# Minibinder variants against an Actinomycetes MarR regulator

The target is a DNA-binding MarR family transcriptional regulator from Actinomycetes.

Target sequence: MSDTVTDQDATPASAGHEPRWLDQDQQRTWRSFLLGTTLLLDRLDEDLRREHGLSAVEYEILVRLSEAGGTLRMAQLAAALAHSRSRVTHTVKRMENAGLVVREESPEDGRGVDCRLTDSGLDMLRTAAPDHVETVRRSLVDLVDPEDLQALGRVMNAVCDQLICAHPERELRH

Starting minibinder: LKIRKLSPEVIRALIRYFSRNFLEDKGIDTNKMTDEELLKAVIASEEGTRKLIAFLAQMLLDYN

Here is the predicted structure of the unmutated complex.
Amino acid sequence: MSDTVTDQDATPASAGHEPRWLDQDQQRTWRSFLLGTTLLLDRLDEDLRREHGLSAVEYEILVRLSEAGGTLRMAQLAAALAHSRSRVTHTVKRMENAGLVVREESPEDGRGVDCRLTDSGLDMLRTAAPDHVETVRRSLVDLVDPEDLQALGRVMNAVCDQLICAHPERELRH
Amino acid sequence: LKIRKLSPEVIRALIRYFSRNFLEDKGIDTNKMTDEELLKAVIASEEGTRKLIAFLAQMLLDYN
């Protein structure tokens, strides 16, 4: 047993409280999820870096900006990516230094910072997108039955609903 | 201790994935770092070493 869970959960509602341990099938699925997502995300990131000099997080920022008509507030961008504000801010600063985006004071209220996609950033997105989509198809979409892919979508939507007070899931997953 | 039989390529991918995320969360640009540089940067600290070992143990050991 690699998991040692303390028996000292003193919840009044449950004398001698025991966690609901995963059964064998649930454990197998959980291990597959952890390893599979790690390998998939590494593959997507490494292919983008090798082919375009672009991290997966940078690519996702370009996608989100393009889908929003070219500009998002930094707070909206961080929320959409489900990454820490620190990591998003660091990544945007790097992208700005590379000319892919610019940060600007929001013209409407003067308090927020907007992140705007440049022509160079849009061109990078258009160049990278076909290769990225091909990797996603080869590494996930084409490996499974469409019904299983839809079920994965439902599973991950449920997780996102629990963990993120955020925008509609379909708008965030582009 | 049970260790899944994984190829060197998979092990390298796991280390690379962890290392990039760990370093990027600290504001370090990893885009031009080699796999060796990534690992060296992570294990340069006790925190990085401890977390990398915990991550690999989770990924490689039979989790029961």
């Amino acid at each position: 047993m690699s998991d040692t869970v303390t028996d000292q959960d003193a919840t009044p509602a449950s004398a001698g409280h025991e966690p609901r341990w995963l059964d064998q099938d649930q454990q197998r699925t959980w291990r597959s999820f952890l390893l599979g997502t790690t390998l998939l995300l590494d593959r997507l990131d490494e292919d983008l870096r090798r082919e375009h000099g672009l991290s997966a997080v940078e690519y996702e920022i370009l996608v989100r900006l393009s889908e929003a008509g070219g500009t998002l507030r930094m707070a909206q961008l961080a929320a959409a990516l489900a990454h820490s504000r620190s990591r998003v801010t660091h990544t945007v600063k790097r992208m700005e230094n590379a000319g892919l985006v610019v940060r600007e004071e929001s013209p409407e209220d003067g308090r927020g910072v907007d992140c705007r996609l440049t022509d160079s950033g849009l061109d990078m997105l258009r160049t990278a997108a076909p290769d990225h989509v091909e990797t996603v198809r080869r590494s996930l979409v084409d490996l499974v039955d469409p019904e299983d892919l839809q079920a994965l979508g439902r599973v991950m939507n449920a997780v996102c609903d629990q963990l993120i007070c955020a925008h509609p899931e379909r708008e965030l997953r582009h | 201790l049970k260790i899944r039989k994984l190829s060197p390529e998979v092990i390298r991918a796991l280390i690379r994935y962890f290392s990039r995320n760990f370093l990027e969360d600290k504001g370090i640009d990893t885009n031009k770092m080699t796999d060796e540089e990534l690992l060296k940067a992570v294990i340069a600290s006790e925190e990085g070493t401890r977390k990398l070992i915990a991550f690999l143990a989770q990924m490689l050991l039979d989790y029961n």

All structures and binding changes here are computed, not measured, and rest on how a structure prediction model rates each variant's interface.

## Round 1: R16Y

Replacing Arg16 in the binder's first helix with tyrosine is expected to reduce affinity sharply. In the starting design, this arginine forms salt bridges with the target's Asp42 and Glu46 and also rests against Glu46. Tyrosine has no positive charge to offer that acidic patch, which may be why the variant cannot be placed on the target with confidence. The starting design remains the current lead.

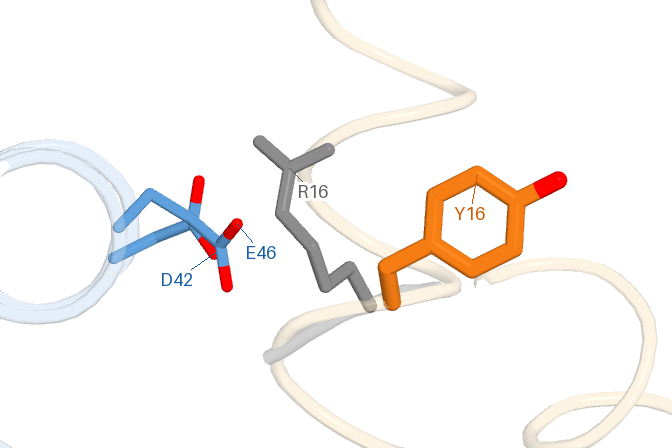
R16Y laid onto the earlier design's pose, with the old side chain in gray, the new one in orange and target residues Asp42 and Glu46 in blue. The close-ups each come from a single predicted structure, whose polar contacts are dashed; the text counts only contacts that most of the models share.

## Round 2: R20D

With aspartate in place of Arg20, one turn along the same helix, the binder is predicted to bind far worse. Arg20 pairs with the target's Asp45 and Glu46 and lies against its Arg49, despite their like charges. The variant has no reliable bound pose. A short acidic side chain probably turns attraction to Asp45 and Glu46 into repulsion, and Arg20 stays.

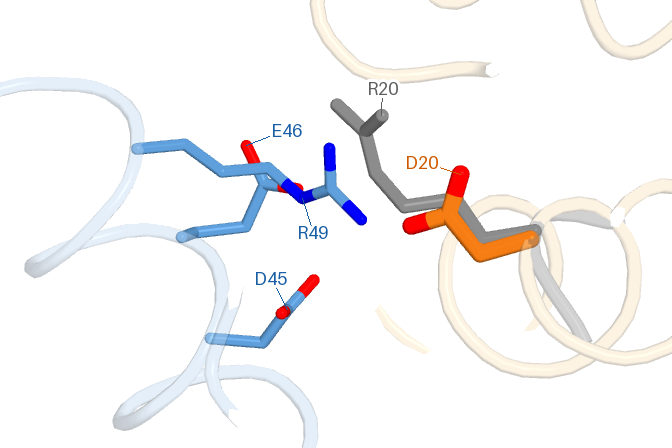
R20D laid onto the earlier design's pose, beside target residues Asp45, Glu46 and Arg49.

## Round 3: R20E

Glutamate at binder position 20 is also predicted to be strongly deleterious, again leaving the pose uncertain. It reaches one carbon farther than aspartate but carries the same charge. Together, the two replacements suggest that pairing with the target's Asp45 and Glu46 matters more than relieving any repulsion from its Arg49.

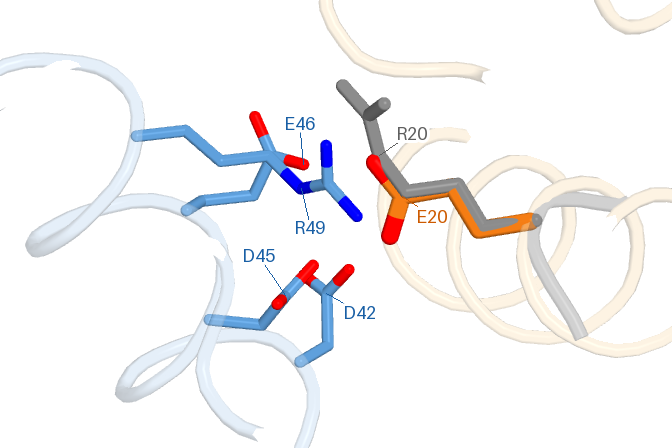
R20E laid onto the earlier design's pose, with target residues Asp42, Asp45, Glu46 and Arg49.

## Round 4: Y17I

Predicted binding is reduced when Tyr17, in the binder's first helix, becomes isoleucine. The tyrosine lies across Thr38, Leu41 and Asp42 on a target helix, whereas the variant yields no dependable pose. A shorter, branched side chain likely cannot cover the surface that the flat ring does, and the current lead keeps Tyr17.

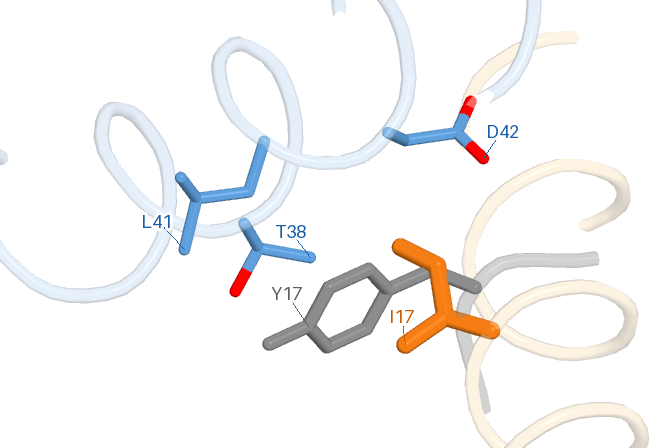
Y17I with target residues Thr38, Leu41 and Asp42.

## Round 5: I28T

Changing the binder's loop residue Ile28 to threonine is predicted to be neutral. Isoleucine only grazes the target's His90, and threonine only grazes its Arg94, so neither seems to contribute much. Elsewhere, binder Asp62 gains a backbone hydrogen bond with target Arg31, binder Tyr63 settles against target Leu35, and binder Gln58 leaves target Leu34. The replacement is not carried forward.

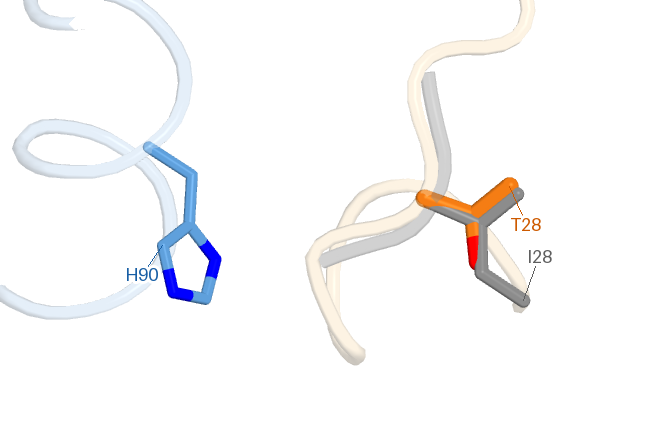
I28T near target residue His90.

## Round 6: N31Y

The variant with tyrosine in place of the binder's loop residue Asn31 is predicted to bind more weakly. Asn31 makes a hydrogen bond to the target's Arg49, and with tyrosine there the model finds no convincing arrangement of the complex. The bulky ring may lose that bond or crowd a spot suited to a small amide. Asn31 is retained.

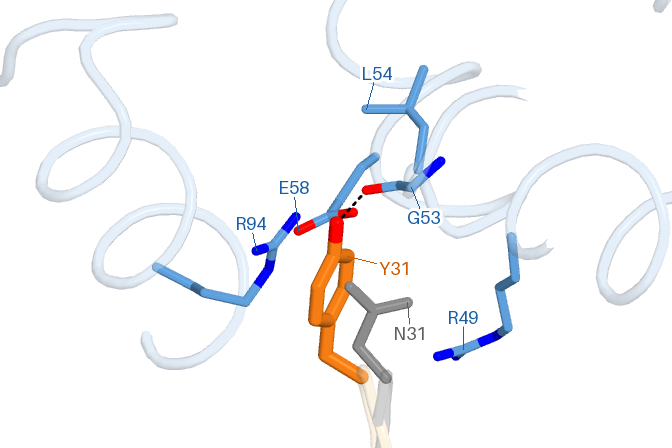
N31Y among target residues Arg49, Gly53, Leu54, Glu58 and Arg94.

## Round 7: F55N

Swapping Phe55 in the binder's third helix for asparagine leaves predicted binding essentially unchanged. The phenylalanine just brushes the target's Thr38, and asparagine makes no lasting contact, so there is apparently little to lose. The binder's Gln58, Asp62 and Tyr63 shift their contacts just as they do with I28T. The current lead stays as it is.

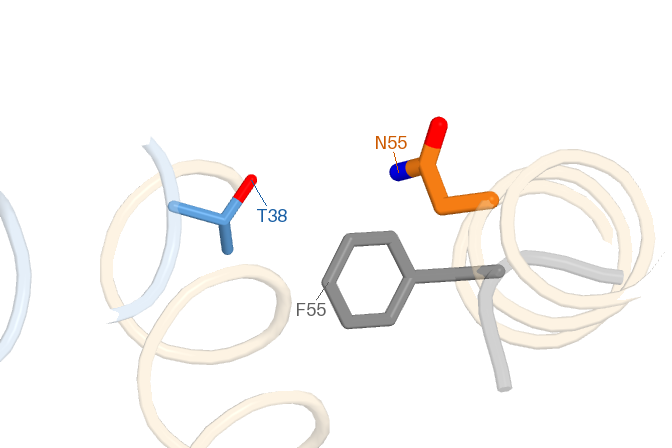
F55N beside target residue Thr38.

## Round 8: D62E

Lengthening Asp62, in the binder's C-terminal tail, to glutamate is expected to enhance affinity. The contacts do not explain this: aspartate sits against the target's Arg31 and forms a salt bridge with it, while glutamate holds no consistent contact with the target. That salt bridge, at least, appears dispensable. The D62E variant becomes the current lead.

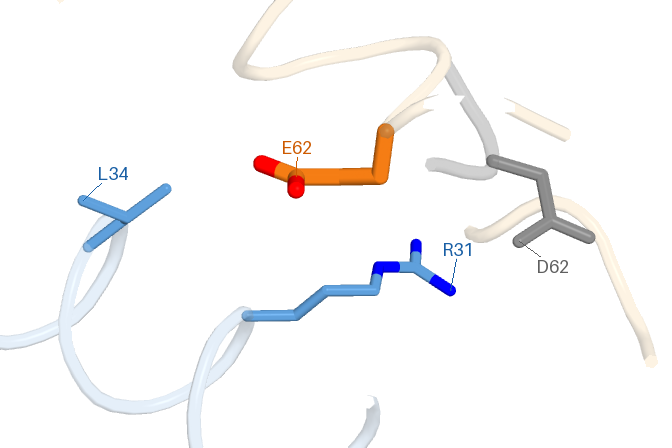
D62E with target residues Arg31 and Leu34.

## Round 9: Q58M

With methionine replacing Gln58 in its third helix, the binder is predicted to bind more tightly. Both side chains lean on the target's Leu34, so the partner is the same and the chemistry differs. Methionine is similar in length to glutamine but trades a polar amide for a nonpolar thioether, plausibly a better match for leucine. Q58M joins D62E in the current lead.

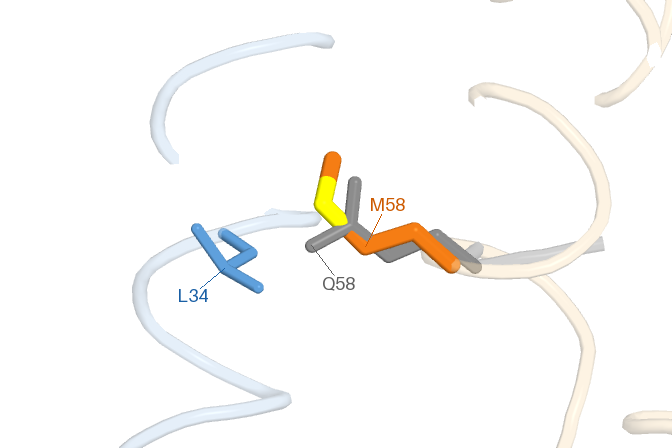
Q58M next to target residue Leu34.

## Round 10: Y17L

Leucine in place of the binder's Tyr17 is predicted to be highly deleterious. Where the ring covers the target's Thr38, Leu41 and Asp42, leucine gives no trustworthy pose to inspect. Isoleucine and leucine both fall short here, which implies that hydrophobicity alone is not enough. Whether tyrosine's reach, flat shape or hydroxyl matters most is unresolved, and Tyr17 stays.

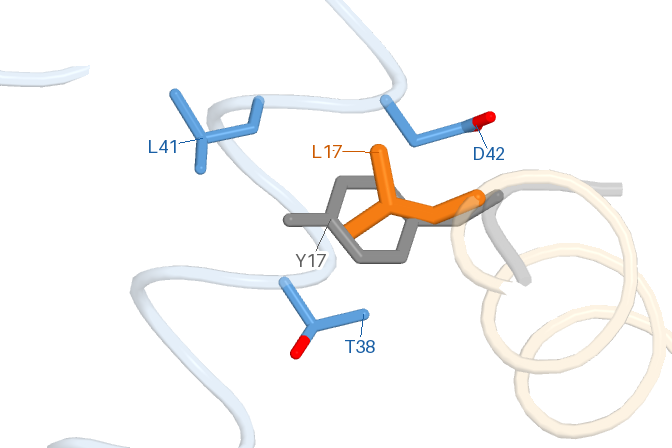
Y17L with target residues Thr38, Leu41 and Asp42.

## Round 11: E62P

Predicted binding is about the same when the binder's Glu62 becomes proline. Either residue makes only glancing contact with the target's Arg31, so a negative charge seems unnecessary here. Nearby, binder Met59 gains a backbone hydrogen bond with target Arg31, and binder Tyr63 both hydrogen-bonds to and rests on target Trp30, while binder Met58 loses its contact with target Leu34. These shifts may offset one another. The current lead keeps Glu62.

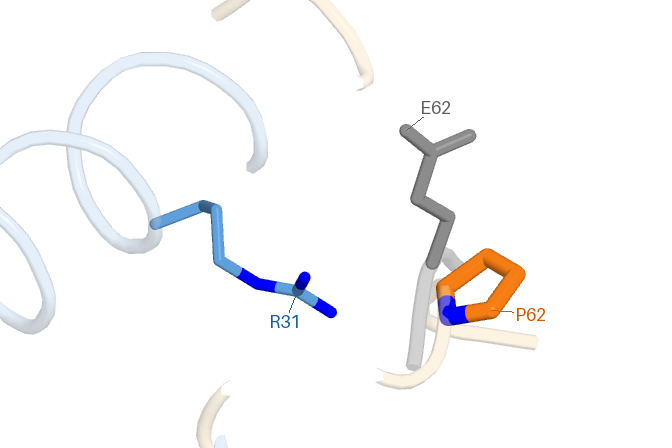
E62P near target residue Arg31.

## Round 12: D25M

Replacing Asp25 in the binder's first helix with methionine is expected to reduce affinity greatly. Aspartate forms a salt bridge with the target's Arg87, which methionine hardly reaches. Losing the charge pair is the likely cause, since a nonpolar side chain offers little to arginine's positive tip. Asp25 remains in place.

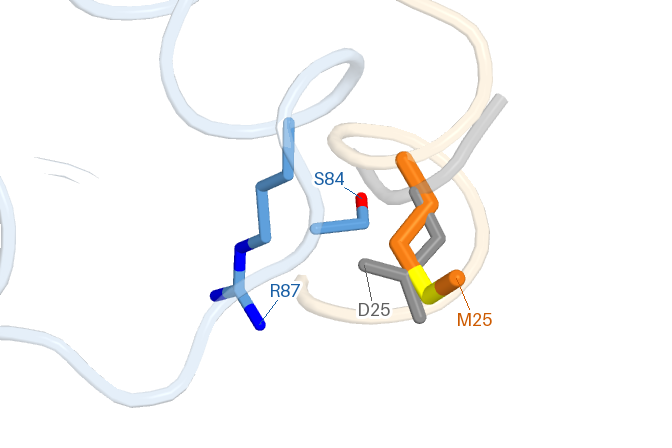
D25M with target residues Ser84 and Arg87.

## Round 13: E24Y

The binder is predicted to bind much more weakly with tyrosine at its neighboring position, Glu24. Glutamate lies against the target's Arg87 and makes a salt bridge with its Arg94. Tyrosine preserves the packing but loses the bridge, which points to charge as the important feature. A new hydrogen bond from binder Asn31 to target Glu58 apparently cannot compensate, and the replacement is dropped.

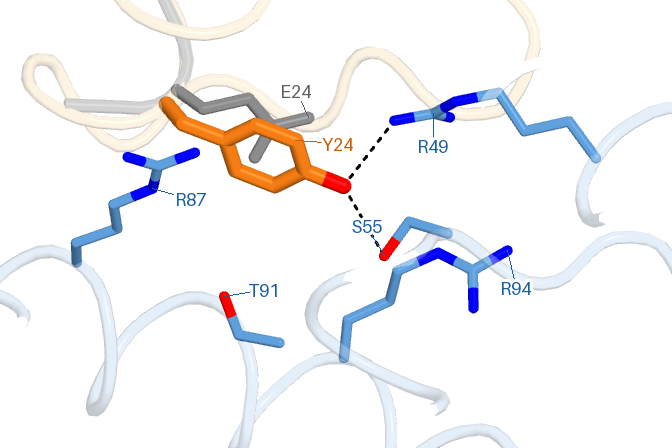
E24Y among target residues Arg49, Ser55, Arg87, Thr91 and Arg94.

## Round 14: R4F

Phenylalanine in place of Arg4, in the binder's N-terminal loop, is predicted to be neutral. Old and new side chains alike only skim the target's Arg31 and Leu35, although binder Leu6 now nestles against Leu35. Tolerance of such different chemistry fits a position at the rim of the interface. Arg4 is kept.

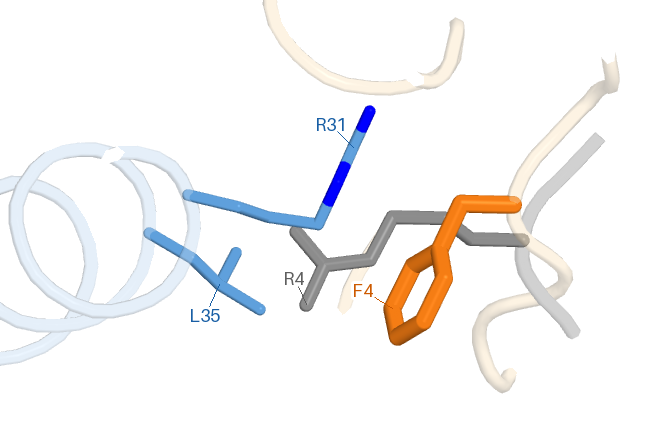
R4F near target residues Arg31 and Leu35.

## Round 15: L14I

Predicted binding is improved when Leu14, in the binder's first helix, becomes isoleucine. Leucine contacts the target's Leu35 and Thr38, whereas isoleucine keeps only Leu35, so the contacts alone do not account for the gain. The two residues have the same size and differ in where they branch, and isoleucine's shape may fit this nonpolar patch better. L14I is carried into the current lead.

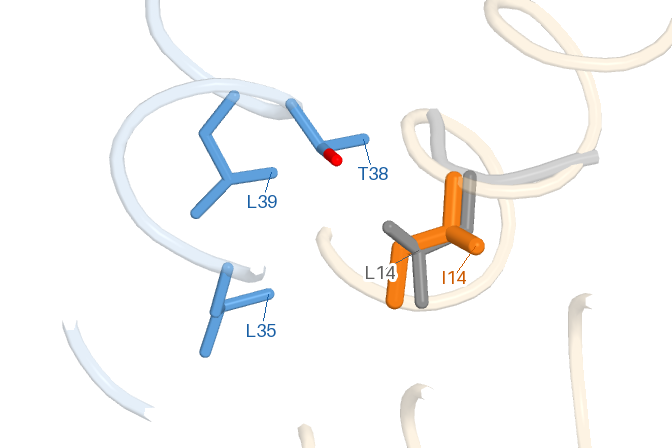
L14I with target residues Leu35, Thr38 and Leu39.

## Round 16: I15M

Exchanging the binder's Ile15 for methionine is expected to leave affinity about where it is. Although this position is also in the first helix, neither side chain keeps up any contact with the target, which probably explains the tolerance. Binder Met58 picks up a backbone hydrogen bond with target Arg31, with no clear predicted benefit. The replacement is not kept.

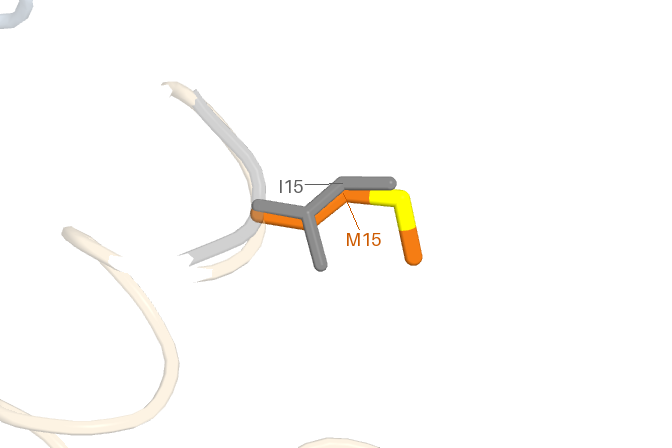
I15M, with no target residue close enough to be drawn.

## The best design: L14I/Q58M/D62E

The top-ranked variant carries L14I/Q58M/D62E. It is predicted to bind far better than the starting design, and its interface is modelled with confidence.

Final minibinder: LKIRKLSPEVIRAIIRYFSRNFLEDKGIDTNKMTDEELLKAVIASEEGTRKLIAFLAMMLLEYN

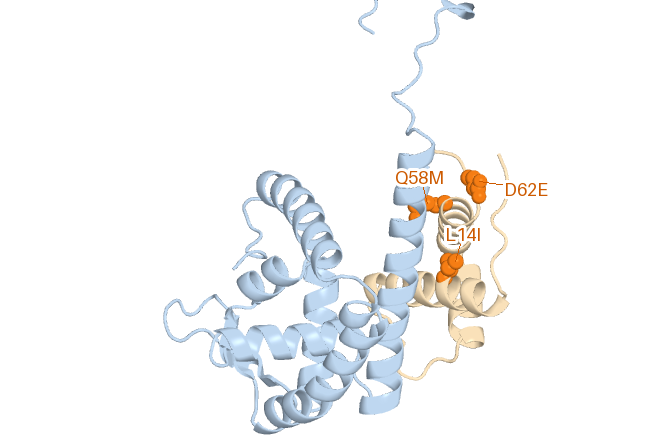
The whole final complex, with the target in pale blue, the binder in pale orange and the side chains of L14I/Q58M/D62E as orange spheres.

## What this target wants from a binder

The predictions favor matched charges along the binder's first helix. Arginines at positions 16 and 20 meet the target's acidic Asp42, Asp45 and Glu46. In the final model, binder Glu24 pairs with target Arg49 and Arg94, and binder Asp25 with target Arg87. The following loop extends this polar network: the small amide of Asn31 bonds to target Arg49, and Asp29, which is never varied, pairs with target Arg94.

They also favor close packing along the target helix that runs through Leu34, Leu35, Thr38, Leu39 and Leu41. Among the side chains tried, the binder does best with tyrosine at 17, isoleucine at 14 and methionine at 58. Its Val10 and Met59 lie on the same surface but are untested. At binder position 62, glutamate ranks above aspartate and proline does about as well as glutamate, for reasons the contacts leave open.

The changes to avoid, by these predictions, are removing the charge at binder positions 16, 24 or 25, reversing it at 20, trading Tyr17 for a smaller aliphatic residue, and putting a bulky ring at 31. Binder positions 4, 15, 28 and 55 each tolerate the one replacement tried, making them more plausible places to vary the sequence at little cost to predicted binding.